# Mutating a nanobody against RlpA

The starting design was a 115-residue nanobody that sat against the strands of its target, the probable endolytic peptidoglycan transglycosylase RlpA from the Cyanobacteriota/Melainabacteria group. All structures and binding effects described here were computed, not measured.

Target sequence: MHFSGAASWYGGKFNGRKTSDGTVFDEKNLTAAHRSLPFGTRLLVMNRKTGDSCVVKVNDRGPFVDGRVIDLSKAAAKQLNMIGSGVATVDCLVLDGQ

Starting nanobody: EVQLVESGGGLVQAGESLRLSCAASGSTFNLDVWGWYRQPPGKQREGVAAIYSENYTFYAESVKGRFAISKANAKNTVYLQMNSLRPEDTAVYYCKVYIRDLDYWGQGTQVTVSS

In silico complex, binder last:
Amino acid sequence: MHFSGAASWYGGKFNGRKTSDGTVFDEKNLTAAHRSLPFGTRLLVMNRKTGDSCVVKVNDRGPFVDGRVIDLSKAAAKQLNMIGSGVATVDCLVLDGQ
Amino acid sequence: EVQLVESGGGLVQAGESLRLSCAASGSTFNLDVWGWYRQPPGKQREGVAAIYSENYTFYAESVKGRFAISKANAKNTVYLQMNSLRPEDTAVYYCKVYIRDLDYWGQGTQVTVSS
Repeated sequence: MHFSGAASWYGGKFNGRKTSDGTVFDEKNLTAAHRSLPFGTRLLVMNRKTGDSCVVKVNDRGPFVDGRVIDLSKAAAKQLNMIGSGVATVDCLVLDGQ
Repeated sequence: EVQLVESGGGLVQAGESLRLSCAASGSTFNLDVWGWYRQPPGKQREGVAAIYSENYTFYAESVKGRFAISKANAKNTVYLQMNSLRPEDTAVYYCKVYIRDLDYWGQGTQVTVSS
């Protein structure tokens, strides 16, 4: 399954709080929030502009804003070179589980 | 531990082609994401292409239509076919693989494109 759209990122004030899957959010881990994908789902996320990519694990719910398809941890956003912009257009591919 | 070895770099003229290879050793995992990155002289490393399975490829805007990433299933090897090379493609090209939450990087191979 492949999807695309706007991504944003979050961290800071959420660090150390429980996510929707009941684990502790650590902004240094490569994680993401998605509306409906199963927790533990691995996604390949690629920033269309920069060509940077990383693999994230879904551990939270959201975003609930039209046009926004995923929210990323700070670490993931840093690997995608999108910290300064706050938002990027991404391609996301659901990877097979392990 | 996974080790990656890039090869196929060199000096070419603008408009020519090169094919880079990246071979992995030490891994038995079948689920992986491979990528190519490049670091131009004096600049940050930037993404070039990524592949998951043989069917899912992604490219930076600057190389789309000119570069093709592919993977040999039985050889633990990924390739980057670079066509219509330009002087701005001059860089050290690095292979990366993501396996079970870890990134592994190759040592890099130099590609130099003269005008």

Residues are numbered sequentially along each chain, not by an antibody scheme. The binder's V33 in CDR1 and Y52, Y56 and F58 in CDR2 covered a hydrophobic patch formed by target L44, M46, L93 and L95. In CDR3, Y98 lay against target V55, and D101 formed a salt bridge with target R42. Framework residues Y37 and G47 hydrogen-bonded to target S53 and D52, respectively.

## Y52N and R100G

In CDR2, Y52 touched target L93 and L95 and hydrogen-bonded to D96, while R100 in CDR3 had no lasting contact. Computed binding fell far below that of the starting design. No reliable pose emerged, perhaps because a small, polar asparagine could not cover the leucines.

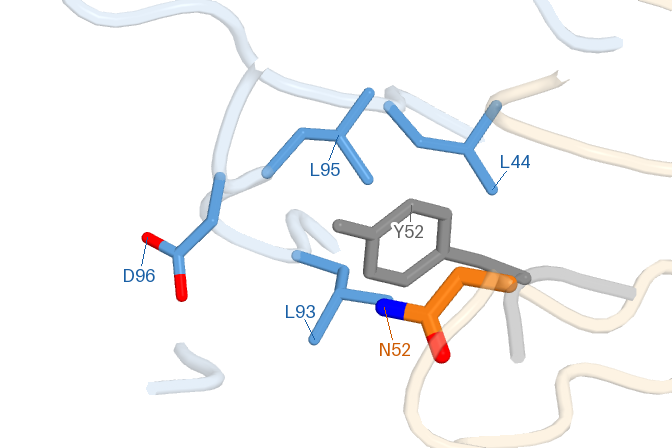
Y52N near target L93, L95 and D96, with the old side chain in gray, the new one in orange and target residues in blue. Dashes in these pictures mark polar contacts in a single prediction; the text goes by what most predictions agree on, which may be fewer bonds.

## F58Y and D101E

The binder's F58 lay against target H2, L44, M46, D91 and L93, and its D101 paired with target R42. The modelled interface deteriorated sharply, leaving the binder's placement uncertain. Burying a hydroxyl may have been costly, or the longer acid may have misaligned the salt bridge.

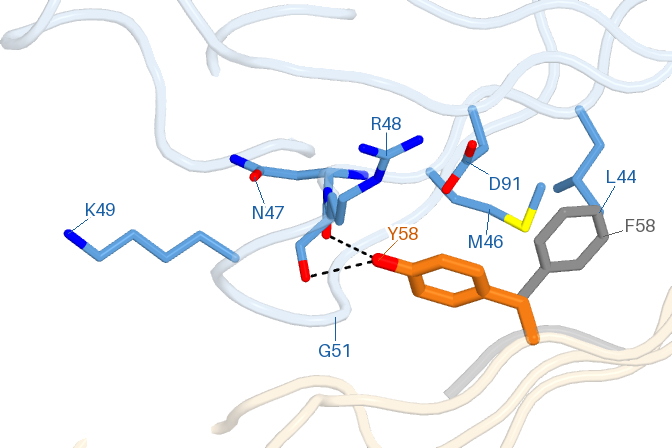
F58Y with target residues including L44, M46 and D91.

## A50Y and F58A

Within CDR2, A50 only grazed target S53, whereas F58 covered much of the hydrophobic patch. Computed binding went down steeply. The binder could not be placed with confidence; plausibly, alanine left the patch exposed or tyrosine crowded its edge.

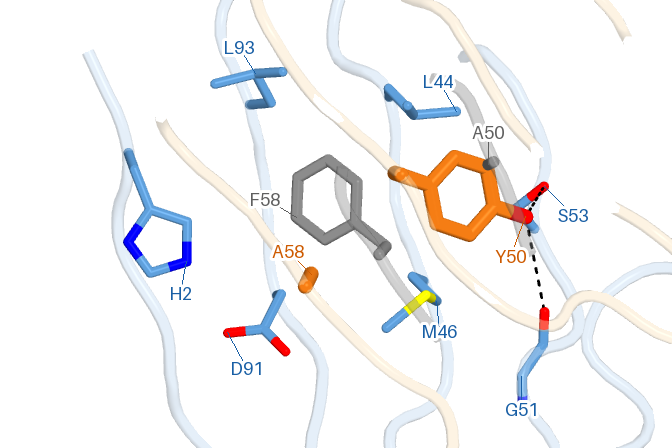
F58A and A50Y near target L44, M46, S53 and L93.

## Y56I and Y59V

This variant replaced two CDR2 tyrosines: Y56, which rested on target L93, and Y59, which brushed target M46. The modelled interface deteriorated. With no dependable pose, the contacts offered no explanation.

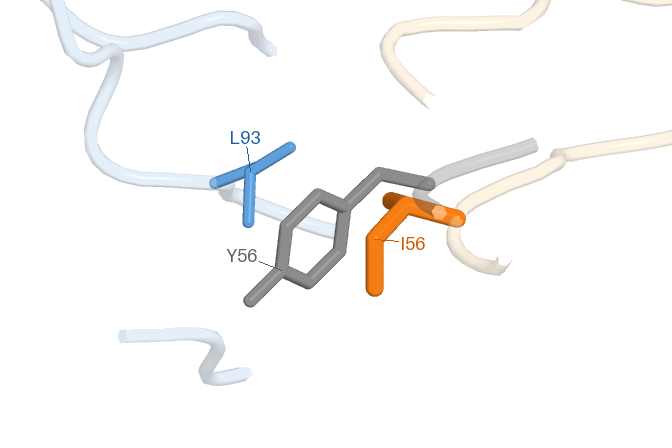
Y56I beside target L93.

## E54K and F58L

In CDR2, E54 made no persistent contact, while F58 met target H2, L44, M46, D91 and L93. Computed binding rose greatly, and both mutations were carried forward in the new running best.

L58 kept those partners except target H2, and K54 found no steady partner. Elsewhere, binder Y98 gained a hydrogen bond to target S53, binder G47 lost its bond to target D52, and binder Y52 came off target L93. Leucine may have fitted the patch better, although the charge reversal could also have helped near target D96.

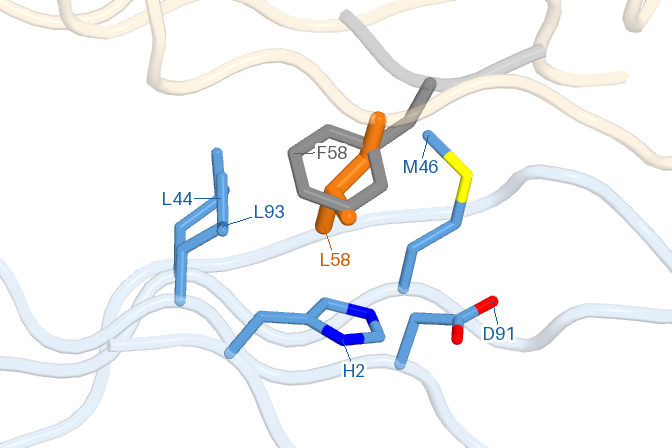
F58L among target H2, L44, M46, D91 and L93.

## Y52L and S53E

In the running best, Y52 leaned on target L95 and D96, and its CDR2 neighbour S53 had no stable contact. The modelled interface improved, making this variant the running best.

L52 reached target L44, L93 and L95, while E53 stayed free. Binder D32 settled against target L95, and binder Y37 gained a hydrogen bond to target S53 as binder Y98 lost its own. Leucine nestling among leucines seemed the likeliest benefit, though neither mutation was tested alone.

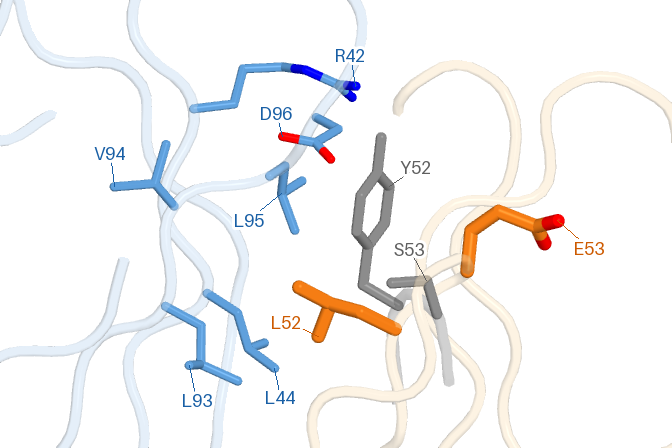
Y52L and S53E near target L44, L93, L95 and D96.

## D32R and L52P

D32 in CDR1 formed a salt bridge with target R42 and touched L95; the binder's L52 sat among the target's leucines. Together the mutations sent computed binding far down.

R32 hydrogen-bonded to the backbone of target D96, and P52 kept target L44 and L93 but not L95. Binder L58 lost target L93, although binder V33 gained target L95 and binder Y56 gained target H2. The broken charge pair, or proline's constraint on the loop, probably outweighed those gains.

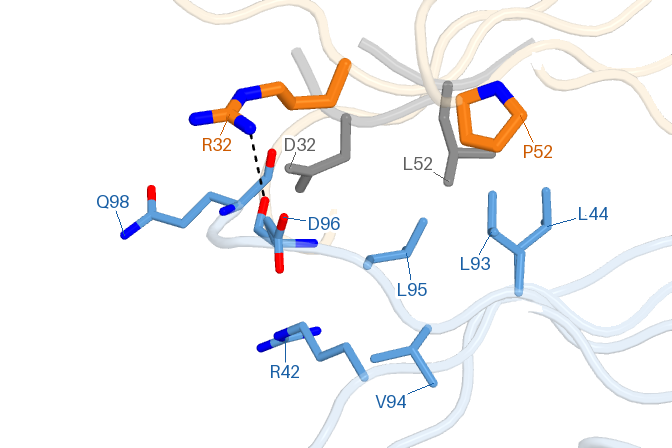
L52P and D32R near target R42, L44, L93, L95 and D96.

## L52N and E53T

The binder's L52 contacted target L44, L93 and L95, while its E53 had no regular partner. The modelled interface deteriorated badly, and no trustworthy pose remained. Asparagine's amide was probably a poor match for leucine side chains, which offer no hydrogen bonds.

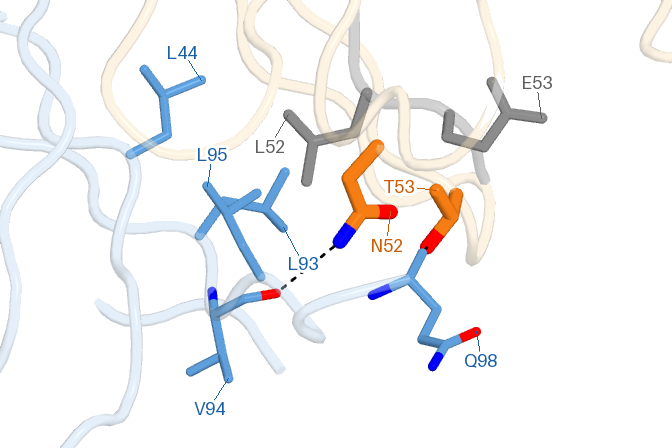
L52N and E53T near target L44, L93 and L95.

## L52R and L58I

These CDR2 leucines shared target L44 and L93, with L52 extending to target L95 and L58 to target M46 and D91. A large drop in computed binding followed. The pose was unresolved, but charge on a nonpolar surface or isoleucine's branching next to the backbone could have disrupted packing.

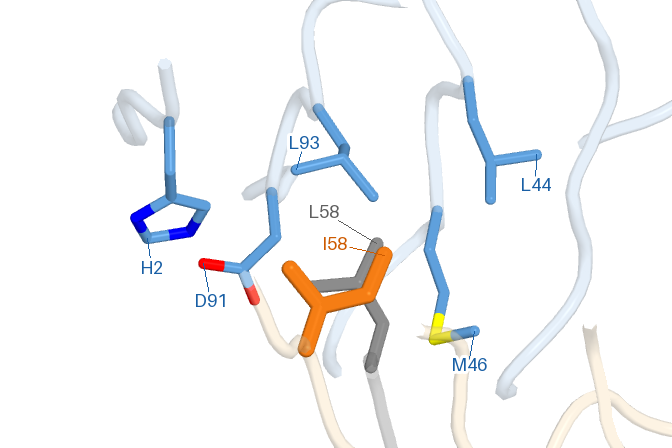
L58I among target L44, M46, D91 and L93.

## K54Y and L58V

In the running best, K54 had come to rest against target D96, and L58 touched target L44, M46, D91 and L93. Computed binding went down heavily. Y54 held no steady contact, and V58 no longer reached target L44. Valine may have been too short, and removing a positive charge beside an aspartate may have added to the cost.

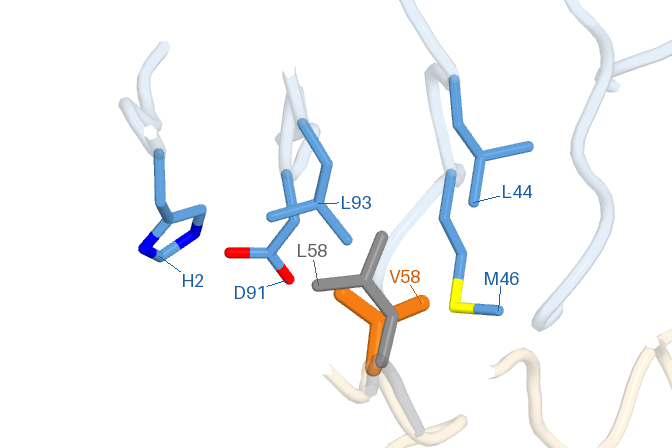
L58V among target L44, M46, D91 and L93.

## Y59I and Y98F

Y59 in CDR2 skimmed target M46, and Y98 in CDR3 lay against target V55. The modelled interface deteriorated severely. No convincing pose was found, so it stayed unclear whether the ring at binder position 59 or the hydroxyl at 98 mattered more.

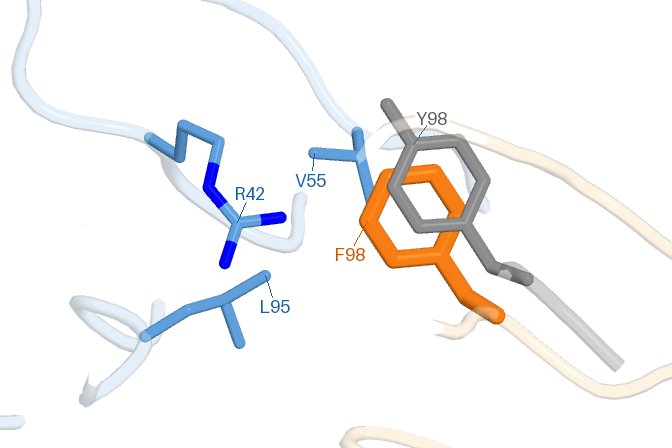
Y98F near target R42, V55 and L95.

## K54N and Y59P

Before these CDR2 mutations, K54 contacted target D96 and Y59 lightly touched target M46. Computed binding declined.

N54 only grazed target Q98, and P59 still brushed target M46. Binder V33 gained target L95, but both CDR2 leucines lost target L44, and framework E61 lost its backbone hydrogen bond with target R48. Proline may have distorted the backbone enough to shift its neighbours.

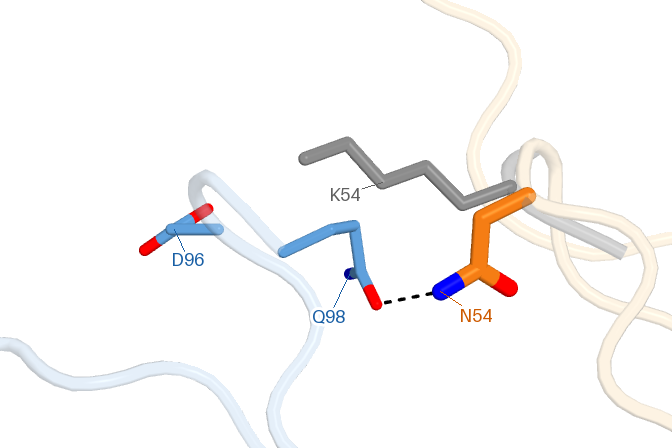
K54N beside target D96 and Q98.

## L58P and D103E

The binder's L58 sat on the hydrophobic patch, whereas D103 in CDR3 scarcely reached target Q79. The result was a major deterioration of the modelled interface, with no settled pose. Proline, which lacks both leucine's reach and a backbone NH, was the likelier cause.

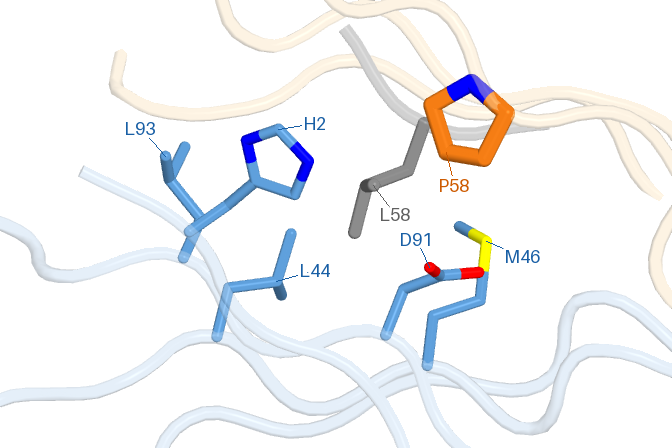
L58P among target L44, M46, D91 and L93.

## D32E and L52N

Binder D32 paired with target R42 and shared target L95 with binder L52, which also met target L44 and L93. Computed binding plunged, and the binder's position became uncertain. Glutamate preserved the charge, so suspicion fell again on asparagine, although the acid's extra length could have mattered.

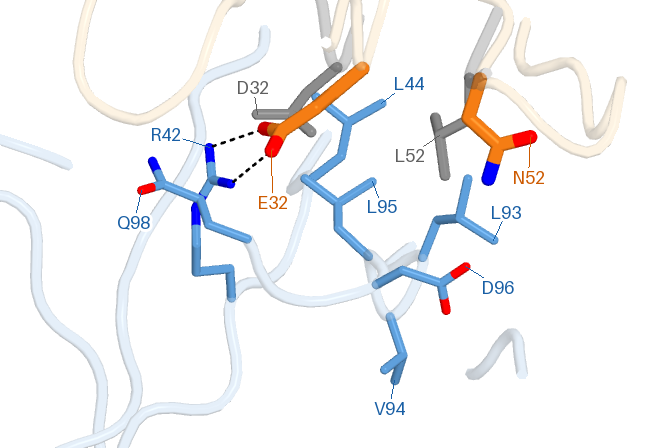
L52N and D32E near target R42, L44, L93 and L95.

## Y98E and I99K

In CDR3, Y98 covered target V55, and I99 had no consistent contact. The modelled interface deteriorated with this pair. E98 hardly reached the valine and K99 found no partner, suggesting that a carboxylate could not replace the ring's nonpolar surface.

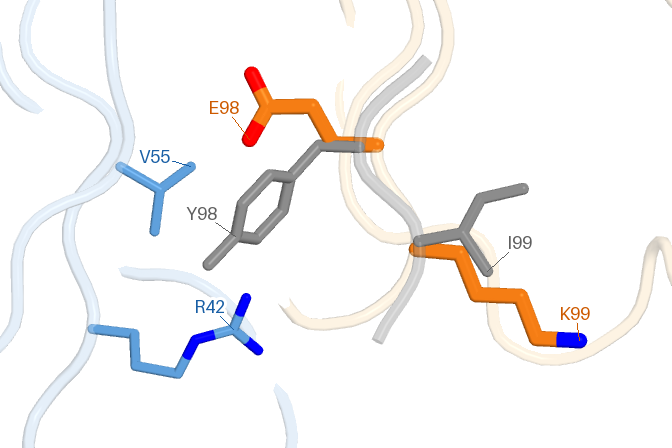
Y98E and I99K near target R42 and V55.

## L52V and L58R

Between them, the binder's L52 and L58 spanned target L44, M46, D91, L93 and L95. Computed binding ended far below the running best. There was no reliable pose to inspect, but valine plausibly fell short of the patch while arginine brought a charge that was hard to bury.

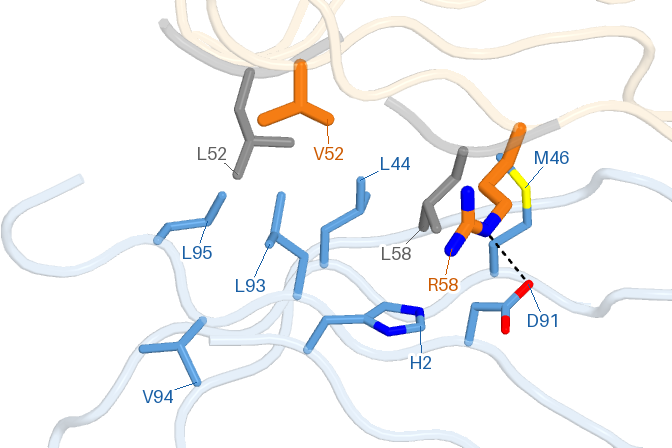
L58R and L52V near target L44, M46, D91, L93 and L95.

## K54H and Y98W

K54 in CDR2 rested on target D96, and Y98 in CDR3 on target V55. The modelled interface deteriorated greatly.

H54 only skimmed target V94 and D96, while W98 pressed against target S53 and V55. Binder Y37 lost a hydrogen bond to target S53, and binder L58 lost target L44. The larger ring may have displaced its neighbours, though losing lysine could also have contributed.

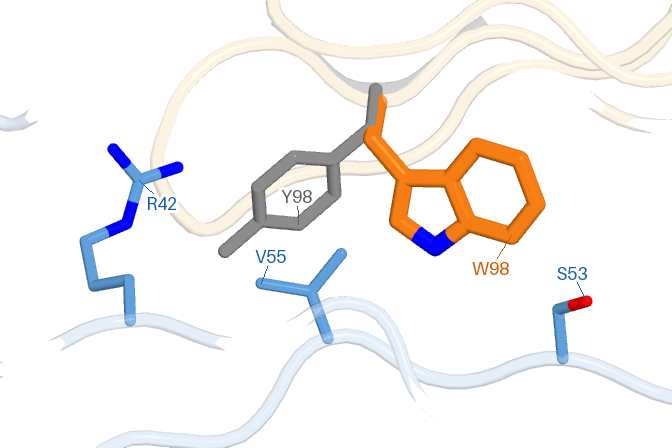
Y98W near target R42, S53 and V55.

## The overall best design

The best design carried Y52L, S53E, E54K and F58L. Its computed binding was far above that of the start, and its interface was predicted with moderate confidence.

Final nanobody: EVQLVESGGGLVQAGESLRLSCAASGSTFNLDVWGWYRQPPGKQREGVAAILEKNYTLYAESVKGRFAISKANAKNTVYLQMNSLRPEDTAVYYCKVYIRDLDYWGQGTQVTVSS

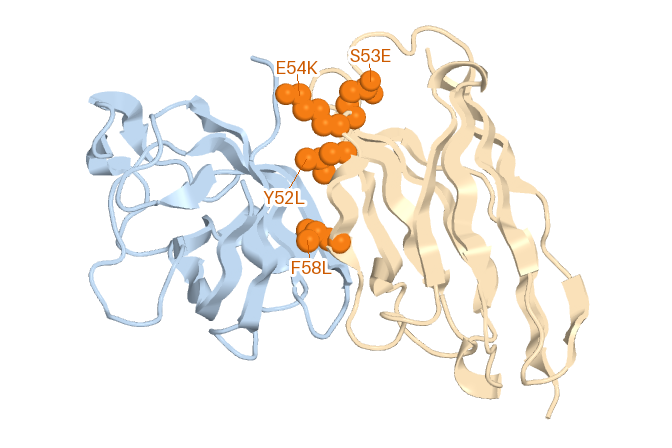
The whole final complex, with the target in pale blue, the binder in pale orange and the side chains changed from the start as orange spheres.

## What this target wants from a binder

The predictions favored leucines at binder positions 52 and 58, covering target L44, M46, L93 and L95 with help from binder V33 and Y56. The original aromatics were tolerated, but variants with alanine, valine, isoleucine, asparagine, arginine or proline at one of these sites fared much worse, as did the one with tyrosine at 58.

Around that core, the favored design placed acidic D32 and D101 against target R42, a lysine at 54 beside target D96, and a tyrosine at 98 on target V55. Its framework added hydrogen bonds from Y37 to target S53, from G47 to target T50 and D52, and from E61 to target R48.

Because mutations always came in pairs, each single-position preference remained an inference. Taken together, the predictions argued for keeping binder D32, K54, Y59 and Y98, and against bringing charge, proline or undersized side chains onto the hydrophobic patch.